# Antibody Fv variants against a rhodanese domain-containing protein

The target was a rhodanese domain-containing protein from Pseudomonadota.

Target sequence: MNASDRIPYQCISPVQAVELLRQEVSLTIFDVRDLVSYRQGHIEGAAQLSEERVLAWIKRLPKEQPLLIYCYHGNASQTYAQMFSDFRFQRVFSVDGGYEKLVAALA

Starting Fv, numbered sequentially along each chain: VH: QVQLQESGPGLVKPSETLSLTCTVSGFSMEFNLWHWVRQAPGKGLEWLGVINDKGYTDYNTPFTSRLTISVDTSKNQFSLKLSSVTAADTAVYYCARTFLSRLDHWGQGTLVTVSS VL: EIVLTQSPDFQSVTPKEKVTITCRASQSVGINLHWYQQKPDQSPKLLIKHISTLESGIPSRFSGSGSGTDFTLTINSLEAEDAATYYCQQHQNGLITFGQGTKLEIK

Structure prediction before any mutation:
Amino acid sequence: MNASDRIPYQCISPVQAVELLRQEVSLTIFDVRDLVSYRQGHIEGAAQLSEERVLAWIKRLPKEQPLLIYCYHGNASQTYAQMFSDFRFQRVFSVDGGYEKLVAALA
Amino acid sequence: QVQLQESGPGLVKPSETLSLTCTVSGFSMEFNLWHWVRQAPGKGLEWLGVINDKGYTDYNTPFTSRLTISVDTSKNQFSLKLSSVTAADTAVYYCARTFLSRLDHWGQGTLVTVSS
Amino acid sequence: EIVLTQSPDFQSVTPKEKVTITCRASQSVGINLHWYQQKPDQSPKLLIKHISTLESGIPSRFSGSGSGTDFTLTINSLEAEDAATYYCQQHQNGLITFGQGTKLEIK
């Protein structure tokens, strides 16, 4: 991959996100809901992501790291996904429909 | 307290290259997105482009052939070059920073006049 | 290319009145719509982020609303210091565009 090329993030369905969760051993999962919602329940292995934490993750993660980002409804996750894409992360996914739809699809 | 300050010549002749520098103080340039925005007299804001701290750029489509944005993190600076200028490029030029898609810090702006 | 069209271009207003400014996008922009205030001879300042969230230090008389393609900035009780030009801004696919601006003057 040319390091100067930006790859747009992808909006994916809850079903596609479940496939990604099951197939990608090294997937990083971000929950961008508030901390209270995160503590009440989140996708297994998800880290809580916030405005205060996003730059630290951008500094730590390799650009090849696949990222799955979800929020309440699939809107705020796109804002974070855009930021990772601006820093040239190569495989960034936002989950349409958010946490509730994703949990339903895992059942 | 992030401060951004534009500098460069205030007068540029037609067909020459407009060159500006933004100096960033009070904040590290690393892992940030740095923008140029301009405003022609009496007109609205026009986004020109962005550079990250590693030198990767995105340019507004009308400017892709004339615009170069560069960064020098050792000097805490990023720069703009706009080639083949005309009177239409007369504007106040701002540097700015984005965070999560919004422009949360702006320089004070510098007027560049294109005139023979 | 996403075009943002503001209404009105100009409005003469009386202190303590309610003022409404609209921003219409040529296509849906999600939640990445923001409002800026620019006073004469000053740089723009972020006012409202992500449609409706006030930036820190912004008075509560300012509010934002909308979705999809239609967005509104409201000043509920105008003060003299609010005389300025207001811009909406969107960010999609790495590109930023601004509305043409709305100028408010005190009369």
């Amino acid at each position: 991959m040319n390091a100067s090329d930006r790859i747009p993030y992808q909006c994916i369905s809850p079903v596609q996100a479940v496939e990604l969760l099951r197939q990608e051993v090294s997937l990083t999962i971000f929950d961008v809901r508030d901390l209270v919602s995160y503590r009440q329940g989140h996708i297994e292995g998800a880290a809580q992501l916030s405005e205060e934490r996003v730059l630290a993750w951008i500094k730590r993660l390799p650009k090849e790291q696949p990222l799955l980002i979800y929020c309440y409804h699939g809107n705020a996750s796109q804002t974070y996904a855009q930021m990772f894409s601006d820093f040239r992360f190569q495989r960034v996914f936002s989950v349409d429909g958010g946490y509730e739809k994703l949990v339903a699809a895992l059942a | 307290q992030v401060q951004l300050q534009e500098s460069g010549p205030g007068l540029v002749k037609p067909s020459e290259t407009l060159s500006l520098t933004c100096t960033v103080s009070g904040f590290s340039m690393e892992f940030n997105l740095w923008h140029w925005v301009r405003q022609a007299p009496g007109k609205g804001l026009e986004w020109l482009g962005v550079i990250n701290d590693k030198g990767y750029t995105d340019y507004n489509t009308p400017f892709t052939s004339r615009l170069t944005i560069s960064v020098d993190t050792s000097k805490n600076q990023f720069s703009l070059k706009l080639s083949s200028v005309t009177a239409a490029d007369t504007a106040v030029y701002y540097c700015a920073r984005t965070f999560l898609s919004r422009l949360d810090h702006w320089g004070q702006g510098t007027l560049v006049t294109v005139s023979s | 290319e996403i075009v943002l069209t503001q209404s009105p271009d100009f409005q003469s207003v009386t202190p303590k009145e309610k003022v409404t400014i609209t921003c219409r996008a040529s296509q849906s922009v999600g939640i990445n719509l923001h409002w800026y205030q620019q006073k004469p001879d000053q740089s723009p300042k972020l006012l409202i982020k992500h449609i409706s969230t006030l930036e820190s230090g912004i008075p509560s008389r300012f509010s934002g609303s909308g979705s999809g393609t239609d967005f509104t900035l409201t000043i509920n009780s105008l003060e003299a210091e609010d005389a300025a030009t207001y811009y909406c801004q969107q960010h999609q696919n790495g590109l930023i565009t601004f509305g043409q601006g709305t100028k408010l003057e005190i009369k």

All structures and binding outcomes here were computed, not measured.

## 1. VH and VL as given, with VL H91T

VL H91, in CDR-L3, lay against target Q82. With threonine there, the Fv was predicted to bind worse. No reliable pose emerged, so it is only a guess that threonine was too short to reach the target.

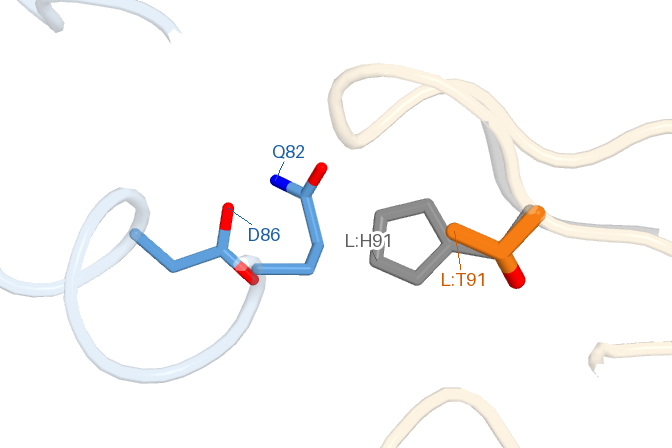
VL H91T near target Q82 and D86, with the old side chain gray, the new one orange and target residues blue. Dashes in these pictures mark polar contacts in a single prediction; the text counts only contacts that most of the models share.

## 2. VH F99L

VH F99, in CDR-H3, covered target E51, V54, L55 and M83. For leucine, modelled binding was much like the template's, and phenylalanine stayed. Leucine kept only the M83 contact, while VH Y56 gained one with target D5. A smaller hydrophobic side chain apparently sufficed.

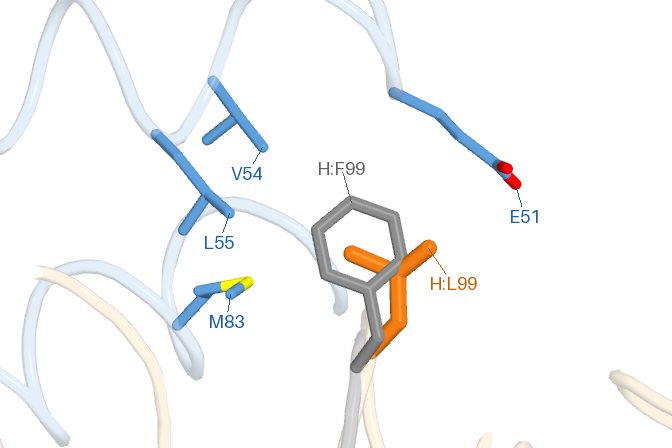
VH F99L with target E51, V54, L55 and M83.

## 3. VH L100H

VH L100, in CDR-H3, sat among target E51, T79, Y80 and M83. The sequence containing histidine was predicted to bind far more loosely. Its pose was uncertain, but a polar ring probably suited this largely hydrophobic patch poorly.

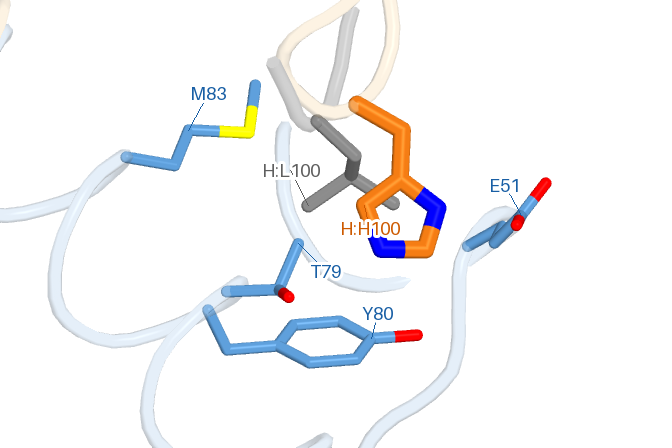
VH L100H laid onto the template's pose, with target E51, T79, Y80 and M83.

## 4. VH R102Y

VH R102, in CDR-H3, formed a salt bridge with target E51. In the prediction, the tyrosine variant seemed to bind far less strongly than the template. It could not be placed reliably; losing the charge that paired with E51 was the likely cause.

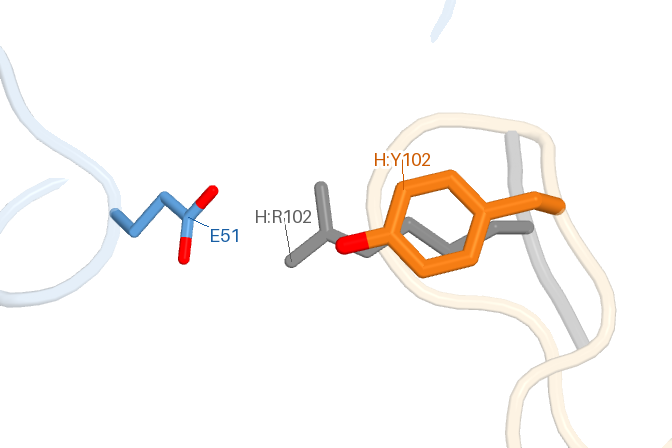
VH R102Y with target E51.

## 5. VH Y56N

VH Y56, in CDR-H2, rested on target A3 and R88. With asparagine, the Fv was expected to bind more tightly, and this became the template. N56 still touched R88 and hydrogen-bonded to target D5, while VH D58 gained a hydrogen bond to target S4. A smaller polar residue may have fitted the target's polar N-terminal loop better than a bulky ring.

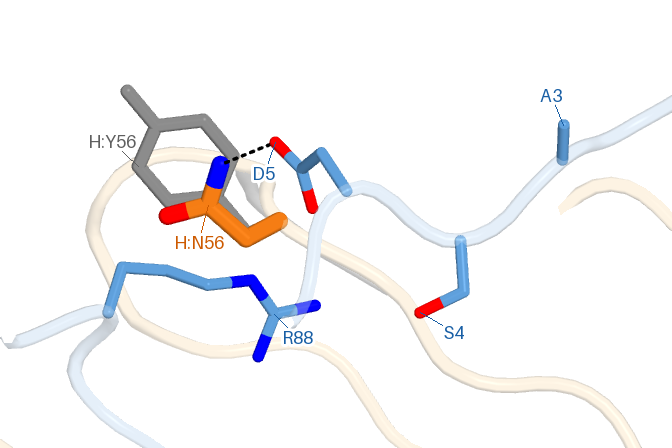
VH Y56N with target A3, S4, D5 and R88.

## 6. VL H91S

In the new template, VL H91 touched target Q82 and hydrogen-bonded to it through its own backbone. When serine replaced it, predicted binding was worse. S91 made no lasting contact, and VH N56 lost its bond to target D5, although VH F31 reached target L55 and the VL N93 backbone bonded to target R6. Like threonine, serine was probably too short.

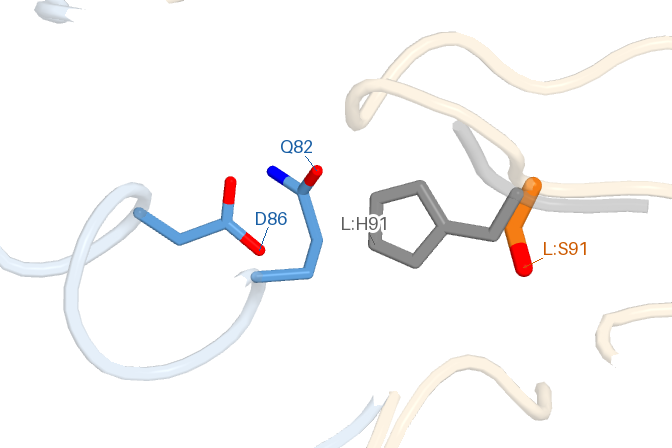
VL H91S with target Q82 and D86.

## 7. VH F31Y

VH F31, in CDR-H1, leaned on target I58 and K59. For tyrosine, computed binding was about level with the template, which was retained. Both contacts persisted, and the VL N93 backbone gained a hydrogen bond to target R6. Either ring apparently served, with the hydroxyl adding little.

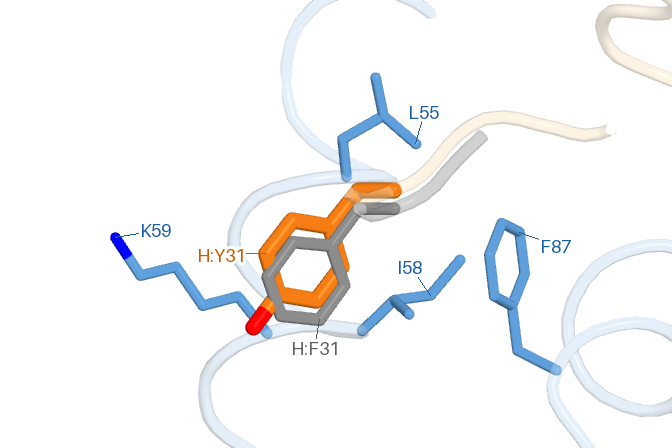
VH F31Y with target L55, I58, K59 and F87.

## 8. VH N56E

VH N56 hydrogen-bonded to target D5 and touched R88. The sequence containing glutamate bound with roughly unchanged predicted tightness, and asparagine stayed. E56 kept the R88 contact but not the D5 bond, suggesting that variant 5 owed more to removing the ring than to that bond.

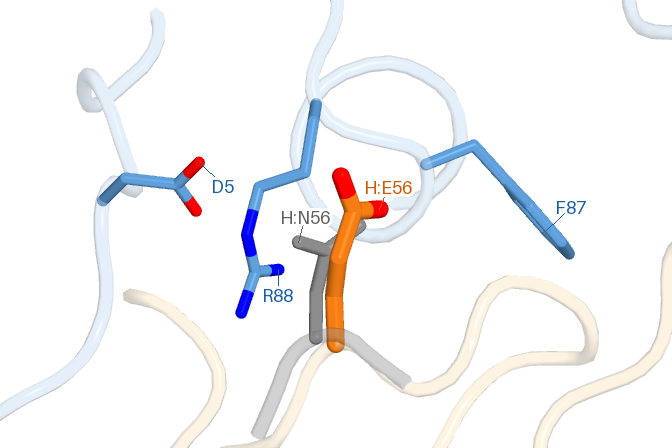
VH N56E with target D5, F87 and R88.

## 9. VL G94K

VL G94, in CDR-L3, only grazed target R6, Q82 and D86. As modelled, the lysine variant seemed to bind less strongly than the template. K94 merely brushed R6 and Q82, and VH D58 lost its bond to target S4. The loop may have needed glycine's small size or backbone freedom.

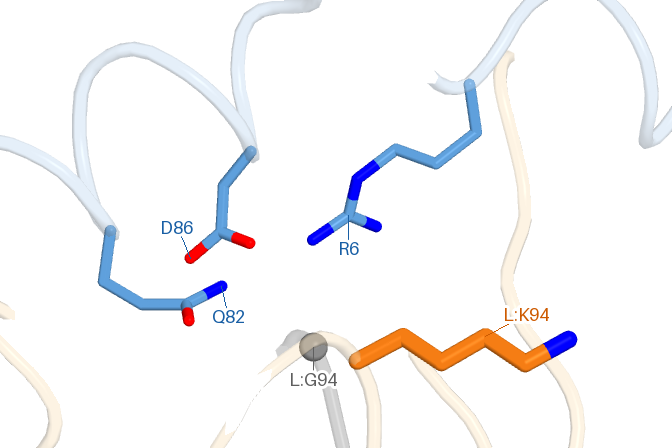
VL G94K with target R6, Q82 and D86.

## 10. VH N52V

VH N52, in CDR-H2, hydrogen-bonded to the backbone of target D86 and lay against F87. With valine, tighter binding was expected, and the mutation joined the template. V52 kept the F87 contact, although the hydrogen bond disappeared, as did the salt bridge from VH D58 to target R6. A compact nonpolar neighbor for F87 plausibly outweighed both losses.

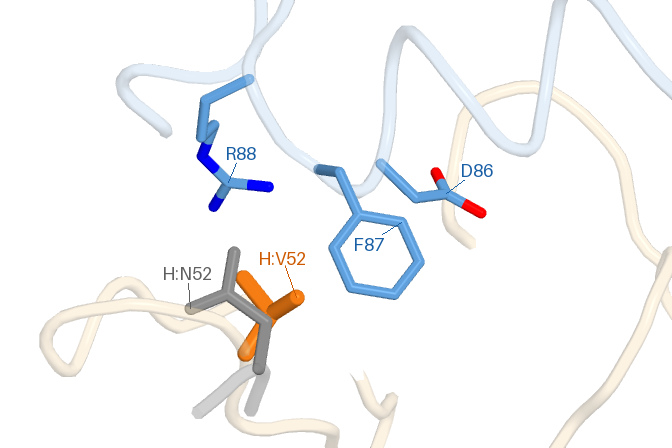
VH N52V with target D86, F87 and R88.

## 11. VH M29I

VH M29, in CDR-H1, had no consistent contact with the target. When isoleucine took its place, the Fv was predicted to bind better, and this became the template. I29 made no consistent contact either, so the contacts did not explain the gain. An effect on loop shape was one possibility.

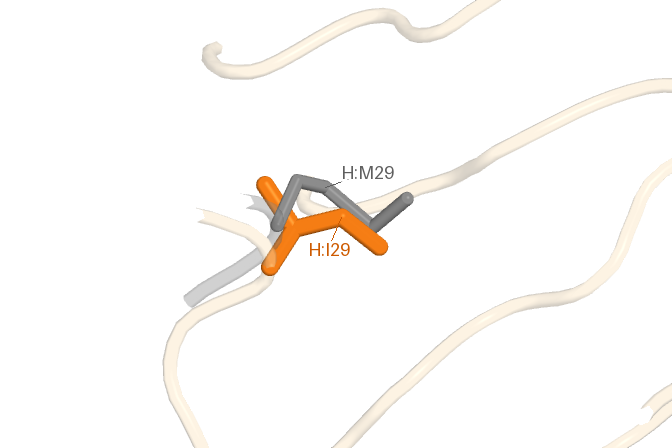
VH M29I, with no target residue close enough to draw.

## 12. VL L95Q

VL L95, in CDR-L3, did not engage the target steadily. For glutamine, modelled binding roughly matched the template's, and leucine was kept. Q95 also stayed out of contact, which probably explained the tolerance.

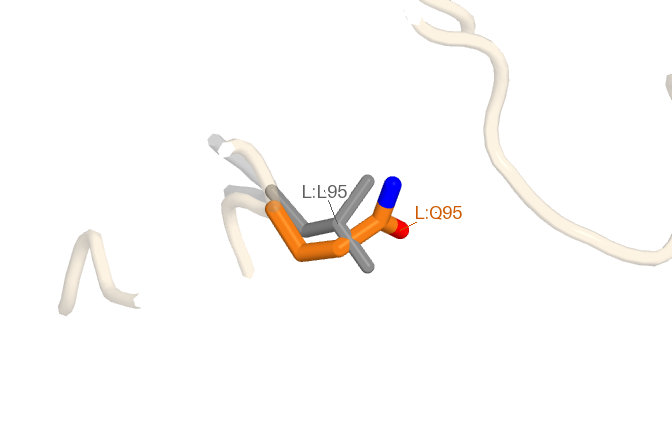
VL L95Q, with no target residue near enough to show.

## 13. VL G94R

VL G94 still lay just within reach of target R6, Q82 and D86. The sequence containing arginine was predicted to bind more loosely. R94 pressed against target R88, bringing like charges together. VL H91 gained contact with target D86 and VL Q92 a hydrogen bond to target Y9, but VH N56 lost its bond to target D5. Repulsion may have contributed, alongside the loss of glycine.

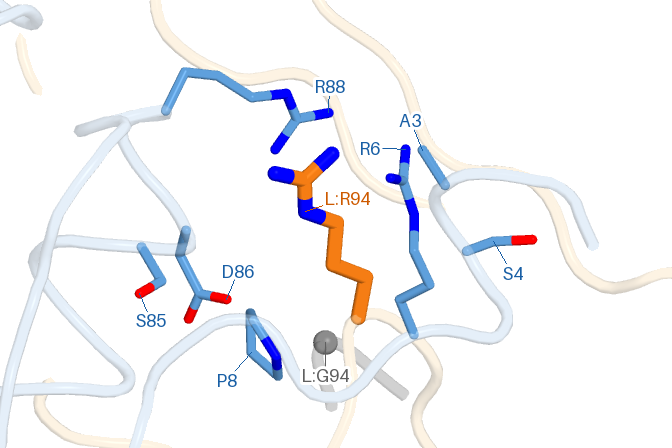
VL G94R with target residues including R6, D86 and R88.

## 14. VL G94Q

Uncharged glutamine replaced the same glycine beside target R6, Q82 and D86. This variant seemed, by computation, to bind less strongly than the template. Q94 skimmed target A3, S4 and R6. VH D58 regained its salt bridge to target R6 and VL H91 touched target D86, but VH N56 again lost its bond to target D5. Charge alone was therefore an unlikely explanation at this position: all three long side chains may have crowded or stiffened the loop.

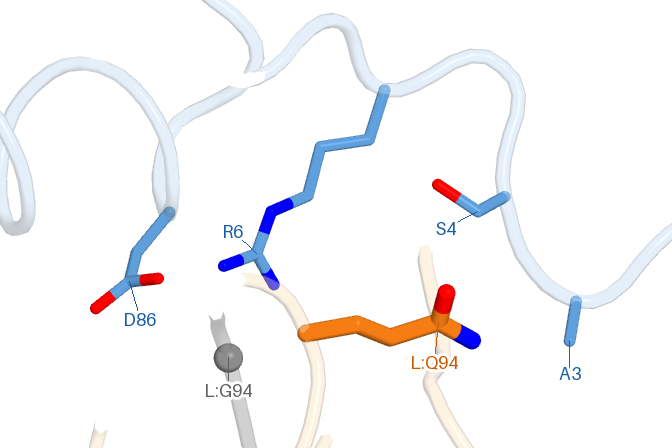
VL G94Q with target A3, S4, R6 and D86.

## 15. VH F99P

VH F99 spanned target E51, V54, L55 and M83. With proline, the Fv was expected to bind far less tightly. P99 scarcely reached E51, though the VL N93 backbone gained a hydrogen bond to target R6. Unlike leucine, proline gave up M83, and it may also have distorted CDR-H3.

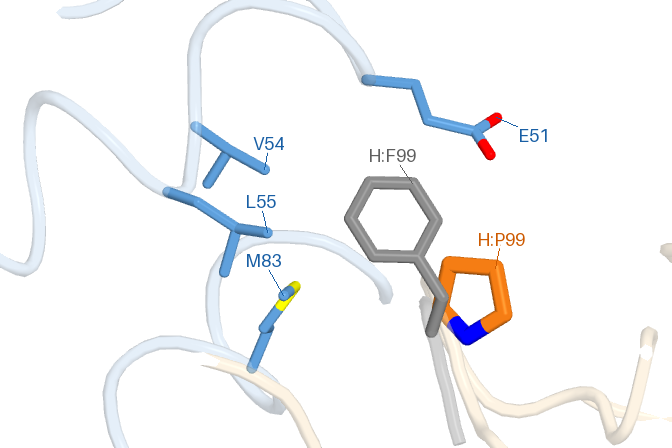
VH F99P with target E51, V54, L55 and M83.

## 16. VH V52K

VH V52 sat against target F87. When lysine was substituted, predicted binding was far worse. K52 touched target D86 instead, without a salt bridge. VH D53 gained a salt bridge to target K63 and contact with F87, and VH N56 rested on target D5, but VH T57 and D58 both lost their bonds to target R88. The long, charged side chain probably displaced CDR-H2 from R88.

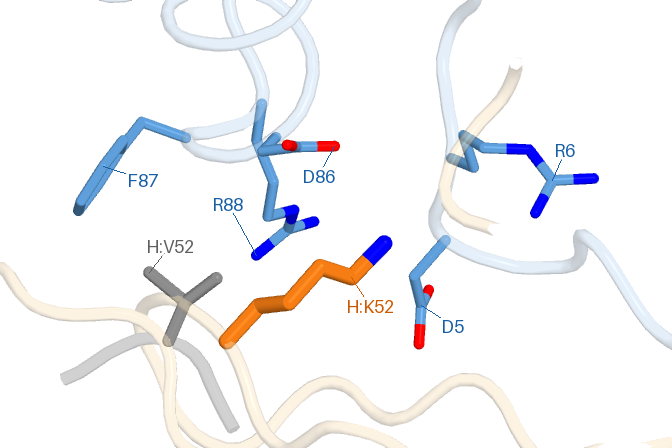
VH V52K with target D5, R6, D86, F87 and R88.

## 17. VL H91K

In this template, VL H91 held target Q82 through a backbone hydrogen bond. For lysine, computed binding was about the same, and histidine stayed. K91 traded that bond for a salt bridge with target D86. Unlike serine or threonine, it was apparently long enough to find a compensating partner.

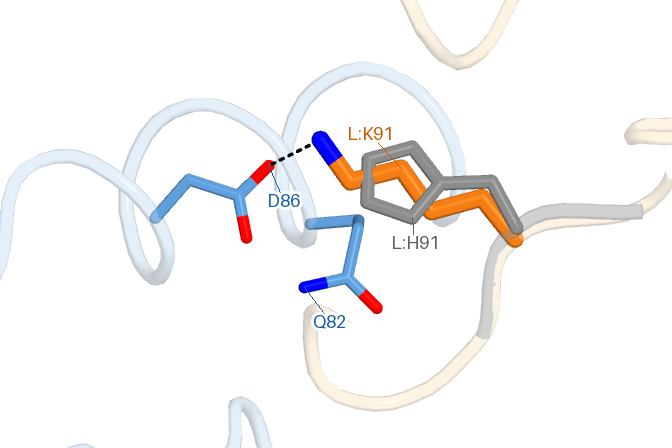
VL H91K with target Q82 and D86.

## 18. VH N56Y

VH N56, which bonded to target D5 and touched R88, reverted to tyrosine. That sequence was predicted to bind more loosely than the template. Y56 kept only the R88 contact. Together with variants 5 and 8, this suggested that the ring fitted poorly here.

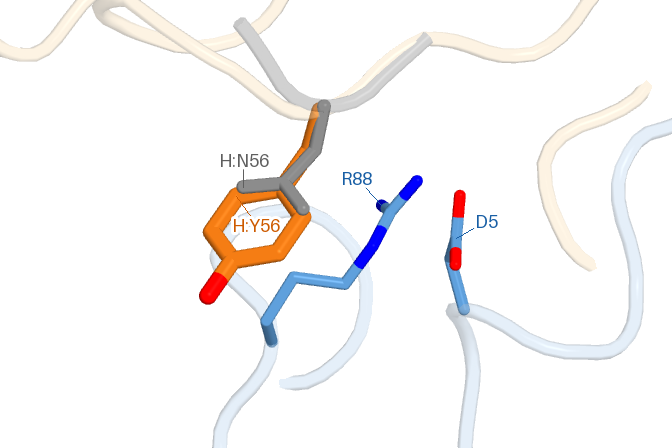
VH N56Y with target D5 and R88.

## Final design

The best design was variant 11, carrying VH M29I/N52V/Y56N with VL unchanged. It was predicted to bind far better than the start, and its interface was modelled with confidence.

Final sequence: VH: QVQLQESGPGLVKPSETLSLTCTVSGFSIEFNLWHWVRQAPGKGLEWLGVIVDKGNTDYNTPFTSRLTISVDTSKNQFSLKLSSVTAADTAVYYCARTFLSRLDHWGQGTLVTVSS VL: EIVLTQSPDFQSVTPKEKVTITCRASQSVGINLHWYQQKPDQSPKLLIKHISTLESGIPSRFSGSGSGTDFTLTINSLEAEDAATYYCQQHQNGLITFGQGTKLEIK

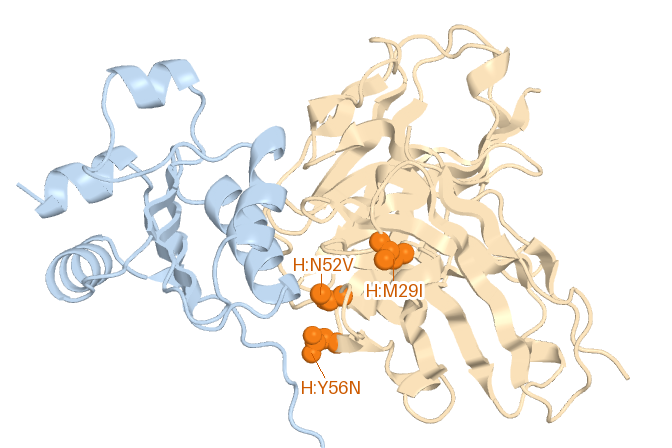
The final complex, with the target pale blue, the Fv pale orange and the side chains that differ from the start as orange spheres.

## What the target wants from a binder

On the target's helices, the predictions favored a hydrophobic CDR-H3: phenylalanine or leucine at VH 99 and leucine at VH 100 around target M83, with VH R102 pairing with target E51. Either phenylalanine or tyrosine served at VH 31, beside target K59.

In CDR-H2, they favored compact, nonpolar valine at VH 52 against target F87 and a nonaromatic polar residue at VH 56, with VH T57 and D58 holding target R88. VL 91 did best with histidine or lysine near target Q82 and D86, and VL 94 with glycine. Isoleucine was preferred at VH 29, for reasons the contacts did not show.

The predictions weighed most heavily against proline at VH 99, histidine at VH 100, tyrosine at VH 102 and lysine at VH 52. They also disfavored tyrosine at VH 56, short side chains at VL 91 and long ones at VL 94.